The target is the rRNA maturation RNase YbeY from Candidatus Shapirobacteria, possibly just one domain of it.

Target sequence: MFSINVNFVDSRTMRRFNKKYRNLDKPTTVLTFYYGEDQVVKDTCLGEVFICLAQAKKQNLTVTKLIIHGFSNLLSQIPAAKLKST

Starting nanobody, numbered sequentially along the chain: DVQLVESGGGSVQAGGSLRLSCAASGRGFGIFRVAWFRQAPGKEREFVVAILVEISSTSYADSVKGRFTISVDNAKDTVYLQMNSLKPEDTAVYYCAADVPDYRTGRLYRYWGLGTQVTVSS

Predicted complex (target, then binder):
């Protein structure tokens, strides 16, 4: 079964993440990191969703919408074979 | 590629302490998450602890909470696992793993160390 971790960060931290991991020196509203293939995993977290509330306010986006977007993005990265095995 | 080398394993009596090190080399500077796993003979590998290196966010398995502490030394590209109040059931090979994002997709790829043996005798 799937779980996700939701993390809230400020704009400075989001910018640092975006620069370090995506090579984009700017903040954003949401970033996701999919934990990929791990053969030892039975009930593990699918990935991390990072949400910047300050950026969400600027774009008039709700936390609920961003969580759904992040979860959908993580689900889209699951190989079809793994989905059928659950 | 990221290469991981664990060290600090050994034998101790119950109640003792050990400190494991996981040193990263190669293209390791984009590491997002470091985790420790352990595997005892005849058992499945189990999660012990993880840290998101940029924000120092930690997650511990219930069986080790309060006894184990993970930390990061970014200057040395090394993660430490301080293990206190060791019990015989902590006996296992301990592996570190590093999760590195693909810069295009954000998908994490996991690299494993070779493991270090920890033996706790009663």
């Amino acid at each position: 079964m799937f779980s996700i971790n939701v993390n809230f960060v400020d704009s400075r931290t989001m910018r640092r993440f975006n620069k370090k991991y995506r090579n984009l020196d700017k903040p954003t509203t949401v970033l996701t990191f999919y934990y990929g293939e791990d053969q030892v995993v039975k009930d593990t977290c699918l990935g991390e969703v990072f949400i910047c509330l300050a950026q969400a306010k600027k774009q008039n986006l709700t936390v609920t919408k961003l969580i759904i977007h992040g979860f959908s993005n993580l689900l889209s990265q699951i190989p079809a074979a793994k989905l059928k095995s659950t | 590629d990221v290469q991981l080398v664990e060290s600090g394993g050994g034998s101790v009596q119950a109640g003792g302490s050990l400190r494991l090190s996981c040193a990263a080399s190669g293209r390791g500077f984009g590491i997002f998450r470091v985790a420790w796993f352990r595997q005892a003979p005849g058992k499945e590998r189990e999660f012990v602890v993880a840290i998101l290196v940029e924000i120092s966010s930690t997650s511990y398995a219930d069986s080790v909470k309060g006894r184990f502490t993970i930390s990061v030394d970014n200057a040395k590209d090394t993660v430490y696992l301080q293990m206190n109040s060791l019990k015989p059931e902590d006996t296992a090979v301990y592996y570190c793993a590093a999760d590195v994002p693909d810069y295009r997709t954000g998908r994490l790829y996991r690299y494993w160390g070779l493991g270090t043996q920890v033996t706790v005798s009663s």

Every structure here is modelled and every binding verdict is a prediction, not a measurement.

How does L52->F change affinity for the target? The binder's L52, in CDR2, rests against target strand residues E48 and F50.

Prediction: It probably lowers it. The candidate finds no reliable placement, perhaps because a rigid ring is too bulky here. L52 stays.

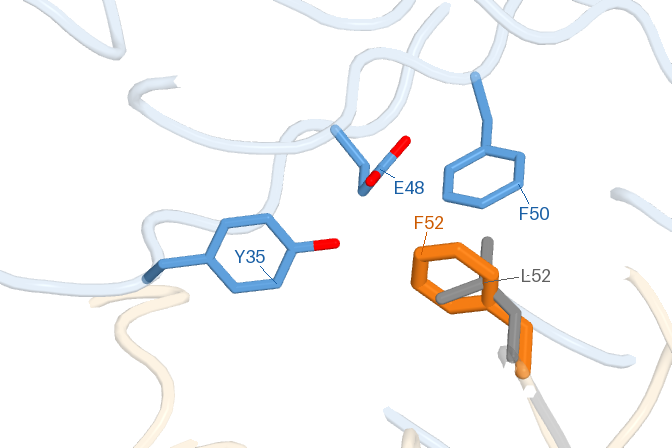
L52->F near target Y35, E48 and F50, with the old side chain gray, the new one orange and target residues blue. Dashes in these pictures mark polar contacts in a single prediction; only those that persist from model to model count as bonds in the text.

Does I31->T tend to improve or spoil binding? I31, in CDR1, hydrogen-bonds through its backbone to target Y21.

Prediction: It tends to spoil it, and the binding mode becomes uncertain. Threonine has the same backbone, so that bond does not explain the loss. I31 stays.

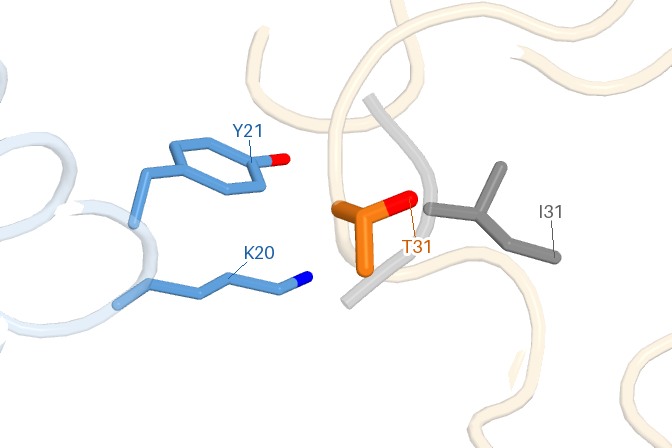
I31->T laid onto the earlier design's pose, beside target K20 and Y21.

Is G30->N worth synthesizing for tighter binding? G30, in CDR1, only grazes target helix residues K20 and Y21.

Prediction: Yes, likely worth it. N30 lies against both, plausibly filling space that glycine leaves empty. Binder F32 and D99 also reach target Y35, though a few contacts elsewhere lapse. This becomes the running best.

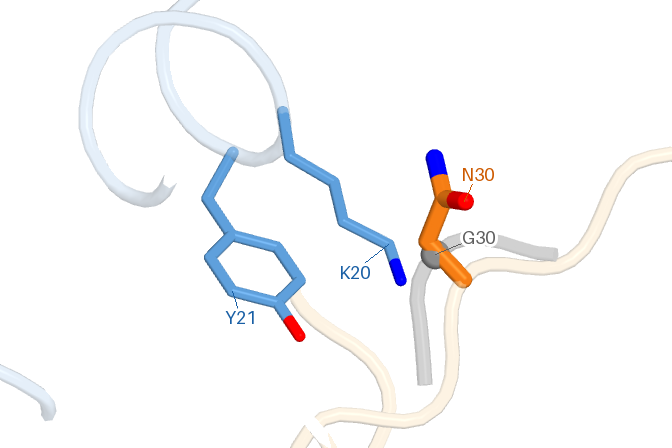
G30->N beside target K20 and Y21.

What does S57->R do to affinity? S57, in CDR2, hardly reaches target N7.

Prediction: It leaves it about the same. R57 hydrogen-bonds to N7, but that may gain little over bonding with water. The change is not kept.

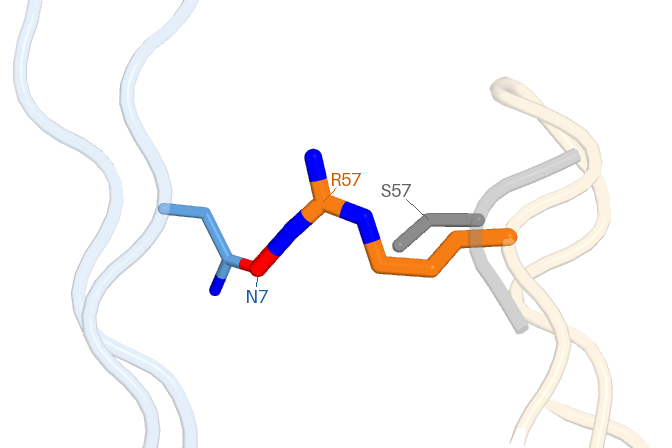
S57->R beside target N7.

Does F32->W + R107->Y bind more tightly than the running best? F32, in CDR1, nestles among target Y21, F33, Y35, E48 and F50, while R107, in CDR3, brushes target Y34.

Prediction: No, far less tightly, with no dependable pose. Tryptophan may overfill the aromatic patch, but either change could be responsible. Both are dropped.

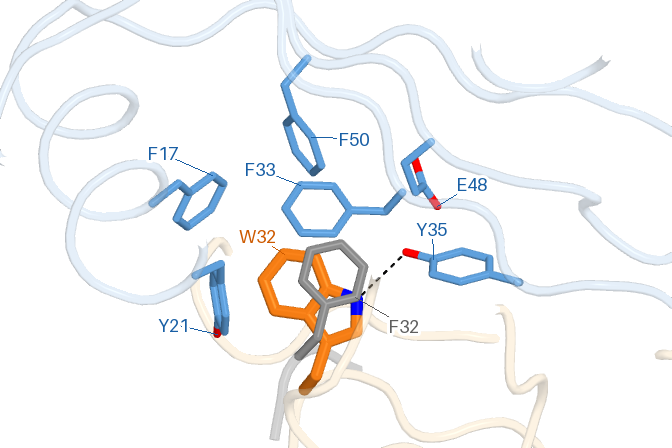
F32->W among target F17, Y21, F33, Y35, E48 and F50.

True or false: R110->T would outperform the running best. R110, in CDR3, leans on target loop residue Q39.

Prediction: False, the two roughly tie. T110 keeps that contact and hydrogen-bonds to Q39, as do binder R33 and D99. The new bonds may simply offset the lost reach and charge. R110 stays.

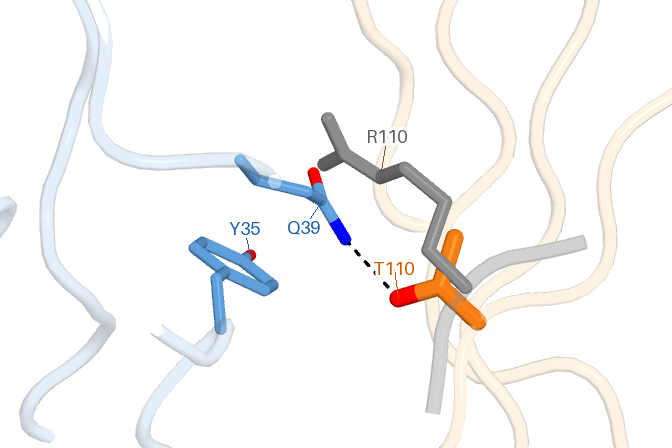
R110->T near target Y35 and Q39.

How does R33->W + R110->N change affinity? The binder's R33, in CDR1, lies against target Y35, and R110 against target Q39.

Prediction: It probably lowers it sharply, leaving no convincing complex. Two positive charges vanish beside an acidic stretch of the target, which may matter, but this candidate cannot apportion blame. Neither change is kept.

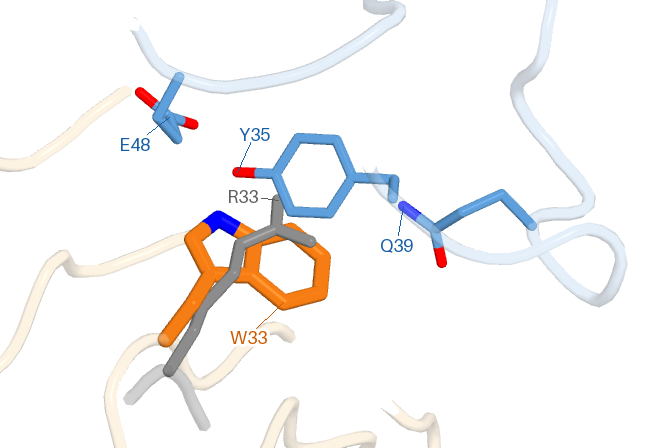
R33->W near target Y35, Q39 and E48.

Does F32->M + G106->N tend to improve or spoil binding? F32 fills the patch around target Y21, F33 and Y35, and G106, in CDR3, just skims target R22.

Prediction: It tends to spoil it badly. N106 meets R22 and pairs backbones with target Y34. However, M32 keeps target Y21, F33 and F50 while losing Y35 and E48, and binder I31 loses its bond to Y21. Flexible methionine may replace a flat ring poorly, though its effect is not isolated. Both are discarded.

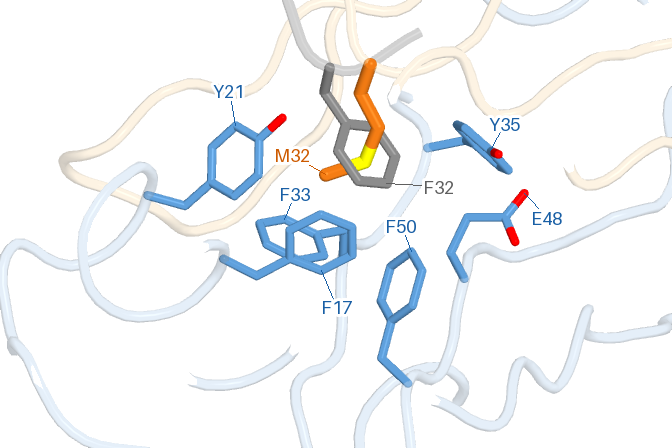
F32->M among target F17, Y21, F33, Y35, E48 and F50.

Is E54->L worth making for tighter binding? E54, in CDR2, touches target R16 and F17 and forms salt bridges with R16 and K20.

Prediction: Yes, likely worth it. L54 sits against R16, F17, K20 and Y21, and its backbone hydrogen-bonds to R16. Covering these rings and the greasy stems of the basic side chains apparently outweighs the salt bridges. This is the new running best.

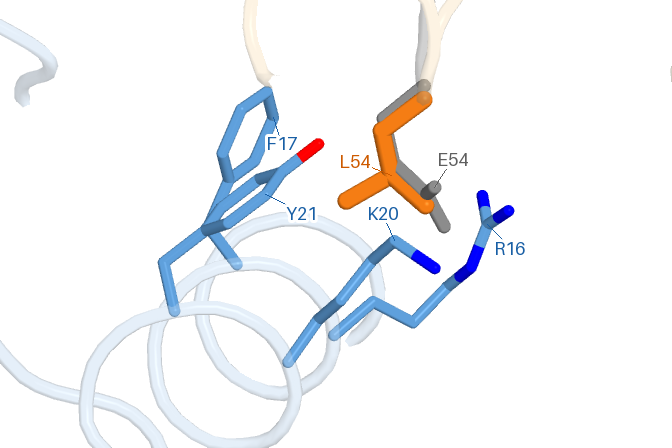
E54->L against target R16, F17, K20 and Y21.

What does P101->D do to affinity? P101, in CDR3, rests on target Y21.

Prediction: It reduces it greatly, and no trustworthy pose emerges. In this version of the loop, proline's rigidity may be hard to spare. The candidate is set aside.

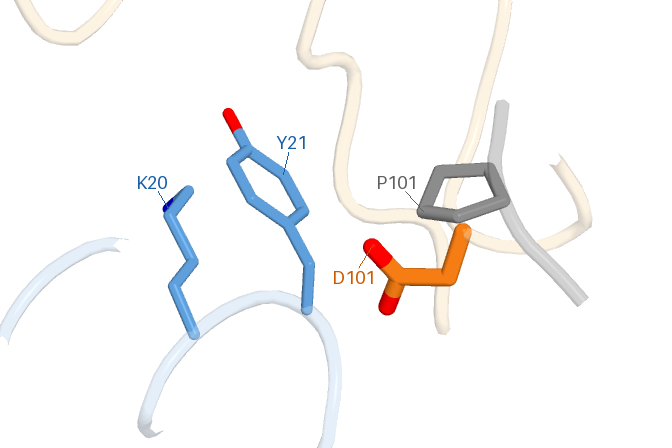
P101->D laid onto the earlier design's pose, near target K20 and Y21.

Does I31->N + R110->L bind more tightly than the running best? I31 has its backbone bond to target Y21, and R110 touches target Q39.

Prediction: No, far less tightly. N31 keeps the bond and L110 shifts to target D38. Binder F47 reaches target V41, but binder F32 loses target F17 and L52 loses target F50, hinting at a disturbed hydrophobic core. Neither change is kept.

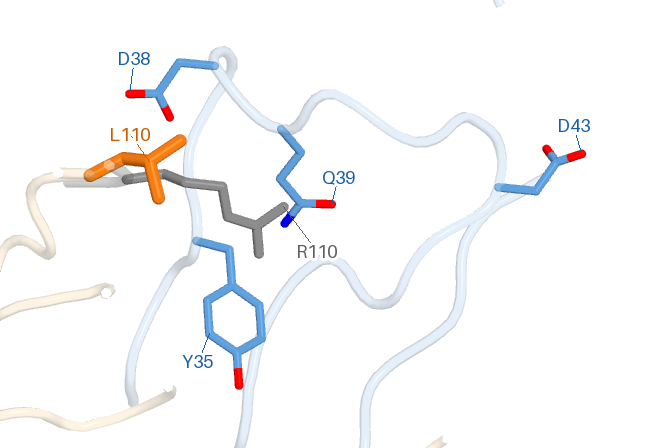
R110->L near target Y35, D38, Q39 and D43.

True or false: I31->N alone would outperform the running best. I31's contact is still the backbone bond to target Y21.

Prediction: False, it falls far behind, with no settled placement. This change could therefore account for the previous result by itself. I31 stays.

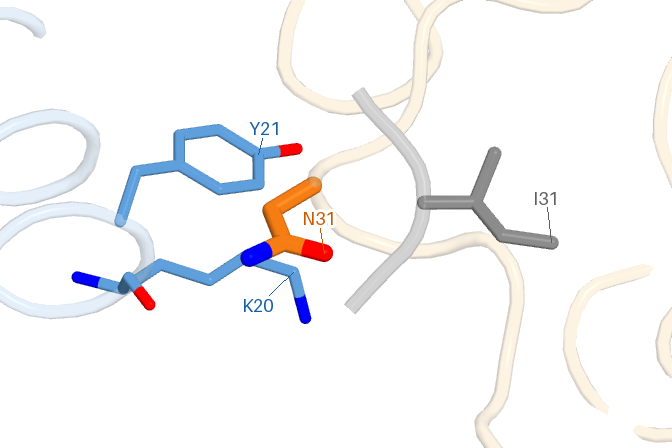
I31->N laid onto the earlier design's pose, beside target K20 and Y21.

How does I31->Y change affinity? This puts an aromatic ring on the residue whose backbone holds target Y21.

Prediction: It probably lowers it steeply, and the pose is unreliable. Since threonine, asparagine and tyrosine all fare worse, isoleucine's compact, nonpolar shape may support CDR1 itself. It is retained.

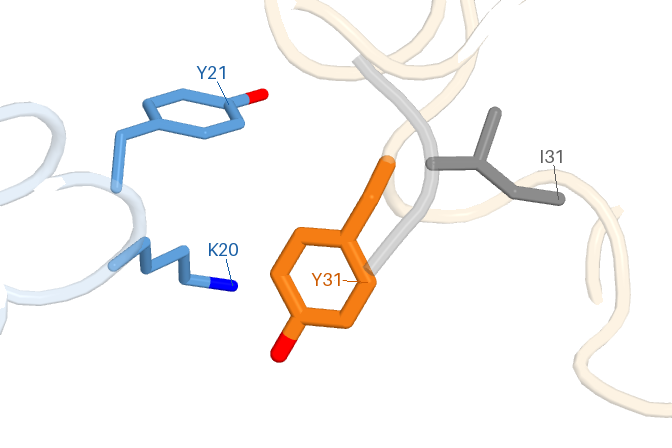
I31->Y beside target K20 and Y21.

Does R33->W alone tend to improve or spoil binding? R33 lies against target Y35 and now forms a salt bridge with target D43.

Prediction: It tends to spoil it severely, with no credible docking. Tryptophan cannot pair with an acid and may be too broad for the space. R33 stays.

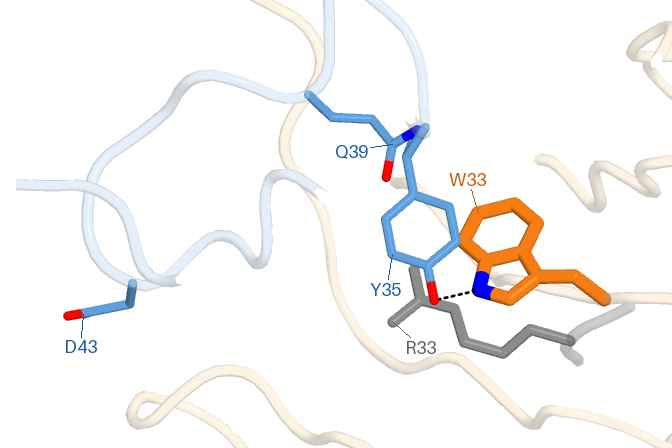
R33->W near target Y35, Q39 and D43.

Is S57->R + D99->F + D102->R worth synthesizing for tighter binding? In CDR3, D99 touches target Y35, while neither D102 nor CDR2's S57 has a lasting target contact.

Prediction: Yes, likely worth it. R57 touches and hydrogen-bonds to target N7, F99 lies against Y35, and R102 makes no consistent contact. Binder N30 gains hydrogen bonds to target K20, and R33 to Y35. A ring plausibly suits Y35 better than an acid does, and S57->R was neutral earlier, but no single change can be credited. All three enter the running best.

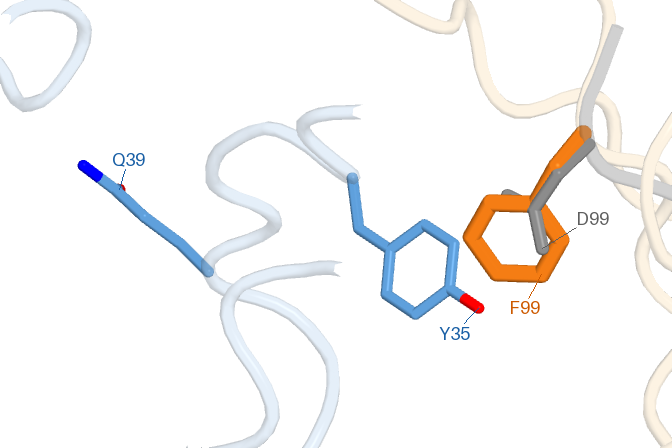
D99->F near target Y35 and Q39.

What does P101->D + L108->G do to affinity? P101 rests on target Y21. L108, also in CDR3, contacts target F33, Y34 and Y35 and pairs backbones with Y34.

Prediction: It raises it. D101 forms a salt bridge with target R22 and touches F33, while G108 keeps only the backbone pairing. Binder R104 reaches target K20 and Y21, and R33 bridges to target E48, though N30 and F32 shed some contacts. Glycine may let the loop resettle around the aspartate that fared badly alone, but the preceding three changes could also contribute. Both changes are carried forward.

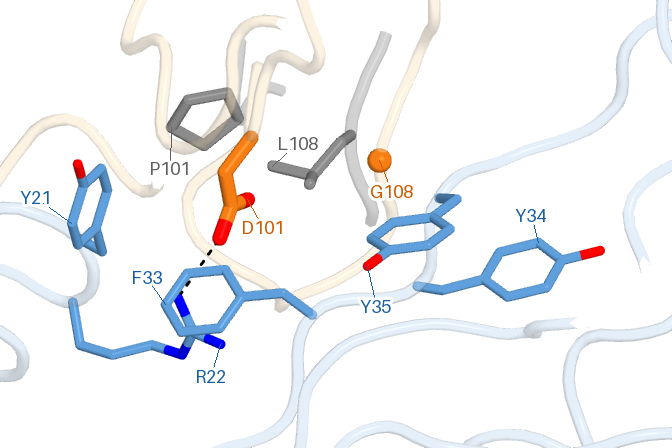
L108->G and P101->D near target Y21, R22, F33, Y34 and Y35.

Does R33->K + L52->R bind more tightly than the running best? R33 touches and hydrogen-bonds to target Y35 and bridges to target E48, and L52 lies against E48 and target F50.

Prediction: No, far less tightly. K33 merely touches Y35, while R52 takes over the salt bridge and leaves F50. Binder L54 moves from target R16 and K20 toward F33 and F50, suggesting that CDR2 is displaced. The two effects cannot be separated, and both changes are dropped.

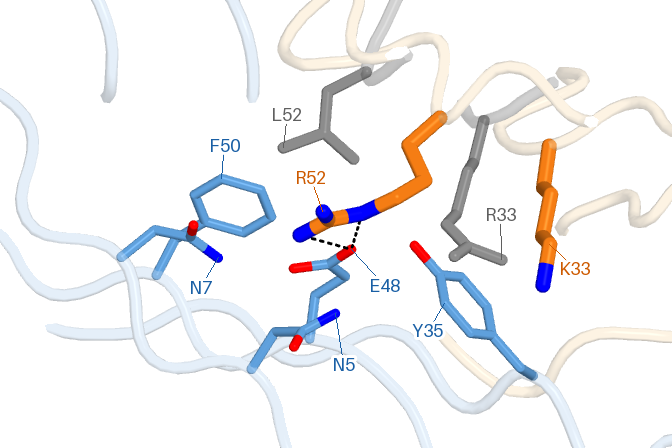
L52->R and R33->K near target N5, N7, Y35, E48 and F50.

The overall best carries G30->N + E54->L + S57->R + D99->F + P101->D + D102->R + L108->G. It is predicted to bind far better than the start, with a confidently modelled interface.

Final sequence: DVQLVESGGGSVQAGGSLRLSCAASGRGFNIFRVAWFRQAPGKEREFVVAILVLISRTSYADSVKGRFTISVDNAKDTVYLQMNSLKPEDTAVYYCAAFVDRYRTGRGYRYWGLGTQVTVSS

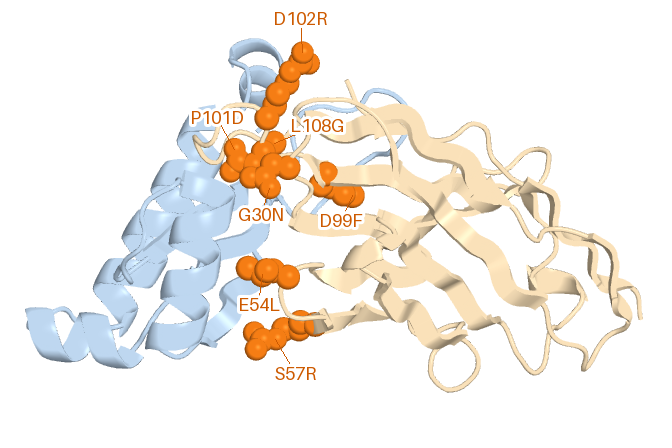
The final complex, with the target pale blue, the binder pale orange and side chains that differ from the start as orange spheres.

The predictions favor well-fitted nonpolar side chains on this target's aromatic face: binder F32 against target Y21, F33 and Y35, L52 against F50, and L54 and I55 along the helix bearing F17. A small polar side chain at binder position 30 suits target K20 and Y21.

Around that core, they favor binder R33 for target Y35 and E48, and backbone pairing from G106 and G108 to target Y34. Binder F99 on Y35, R57 on target N7 and D101 on target R22 are supported only in combination. Binder R110 meets target D38 and D43, though threonine did about as well there earlier, and framework F37, R45 and W112 cover the target loop around V41.

The predictions disfavor replacing binder I31, putting phenylalanine at 52 or tryptophan at 33, and introducing D101 without its accompanying changes. Both candidates that replace F32 also fare badly, though each carries a second change. An extra hydrogen bond or salt bridge does not by itself promise better predicted binding.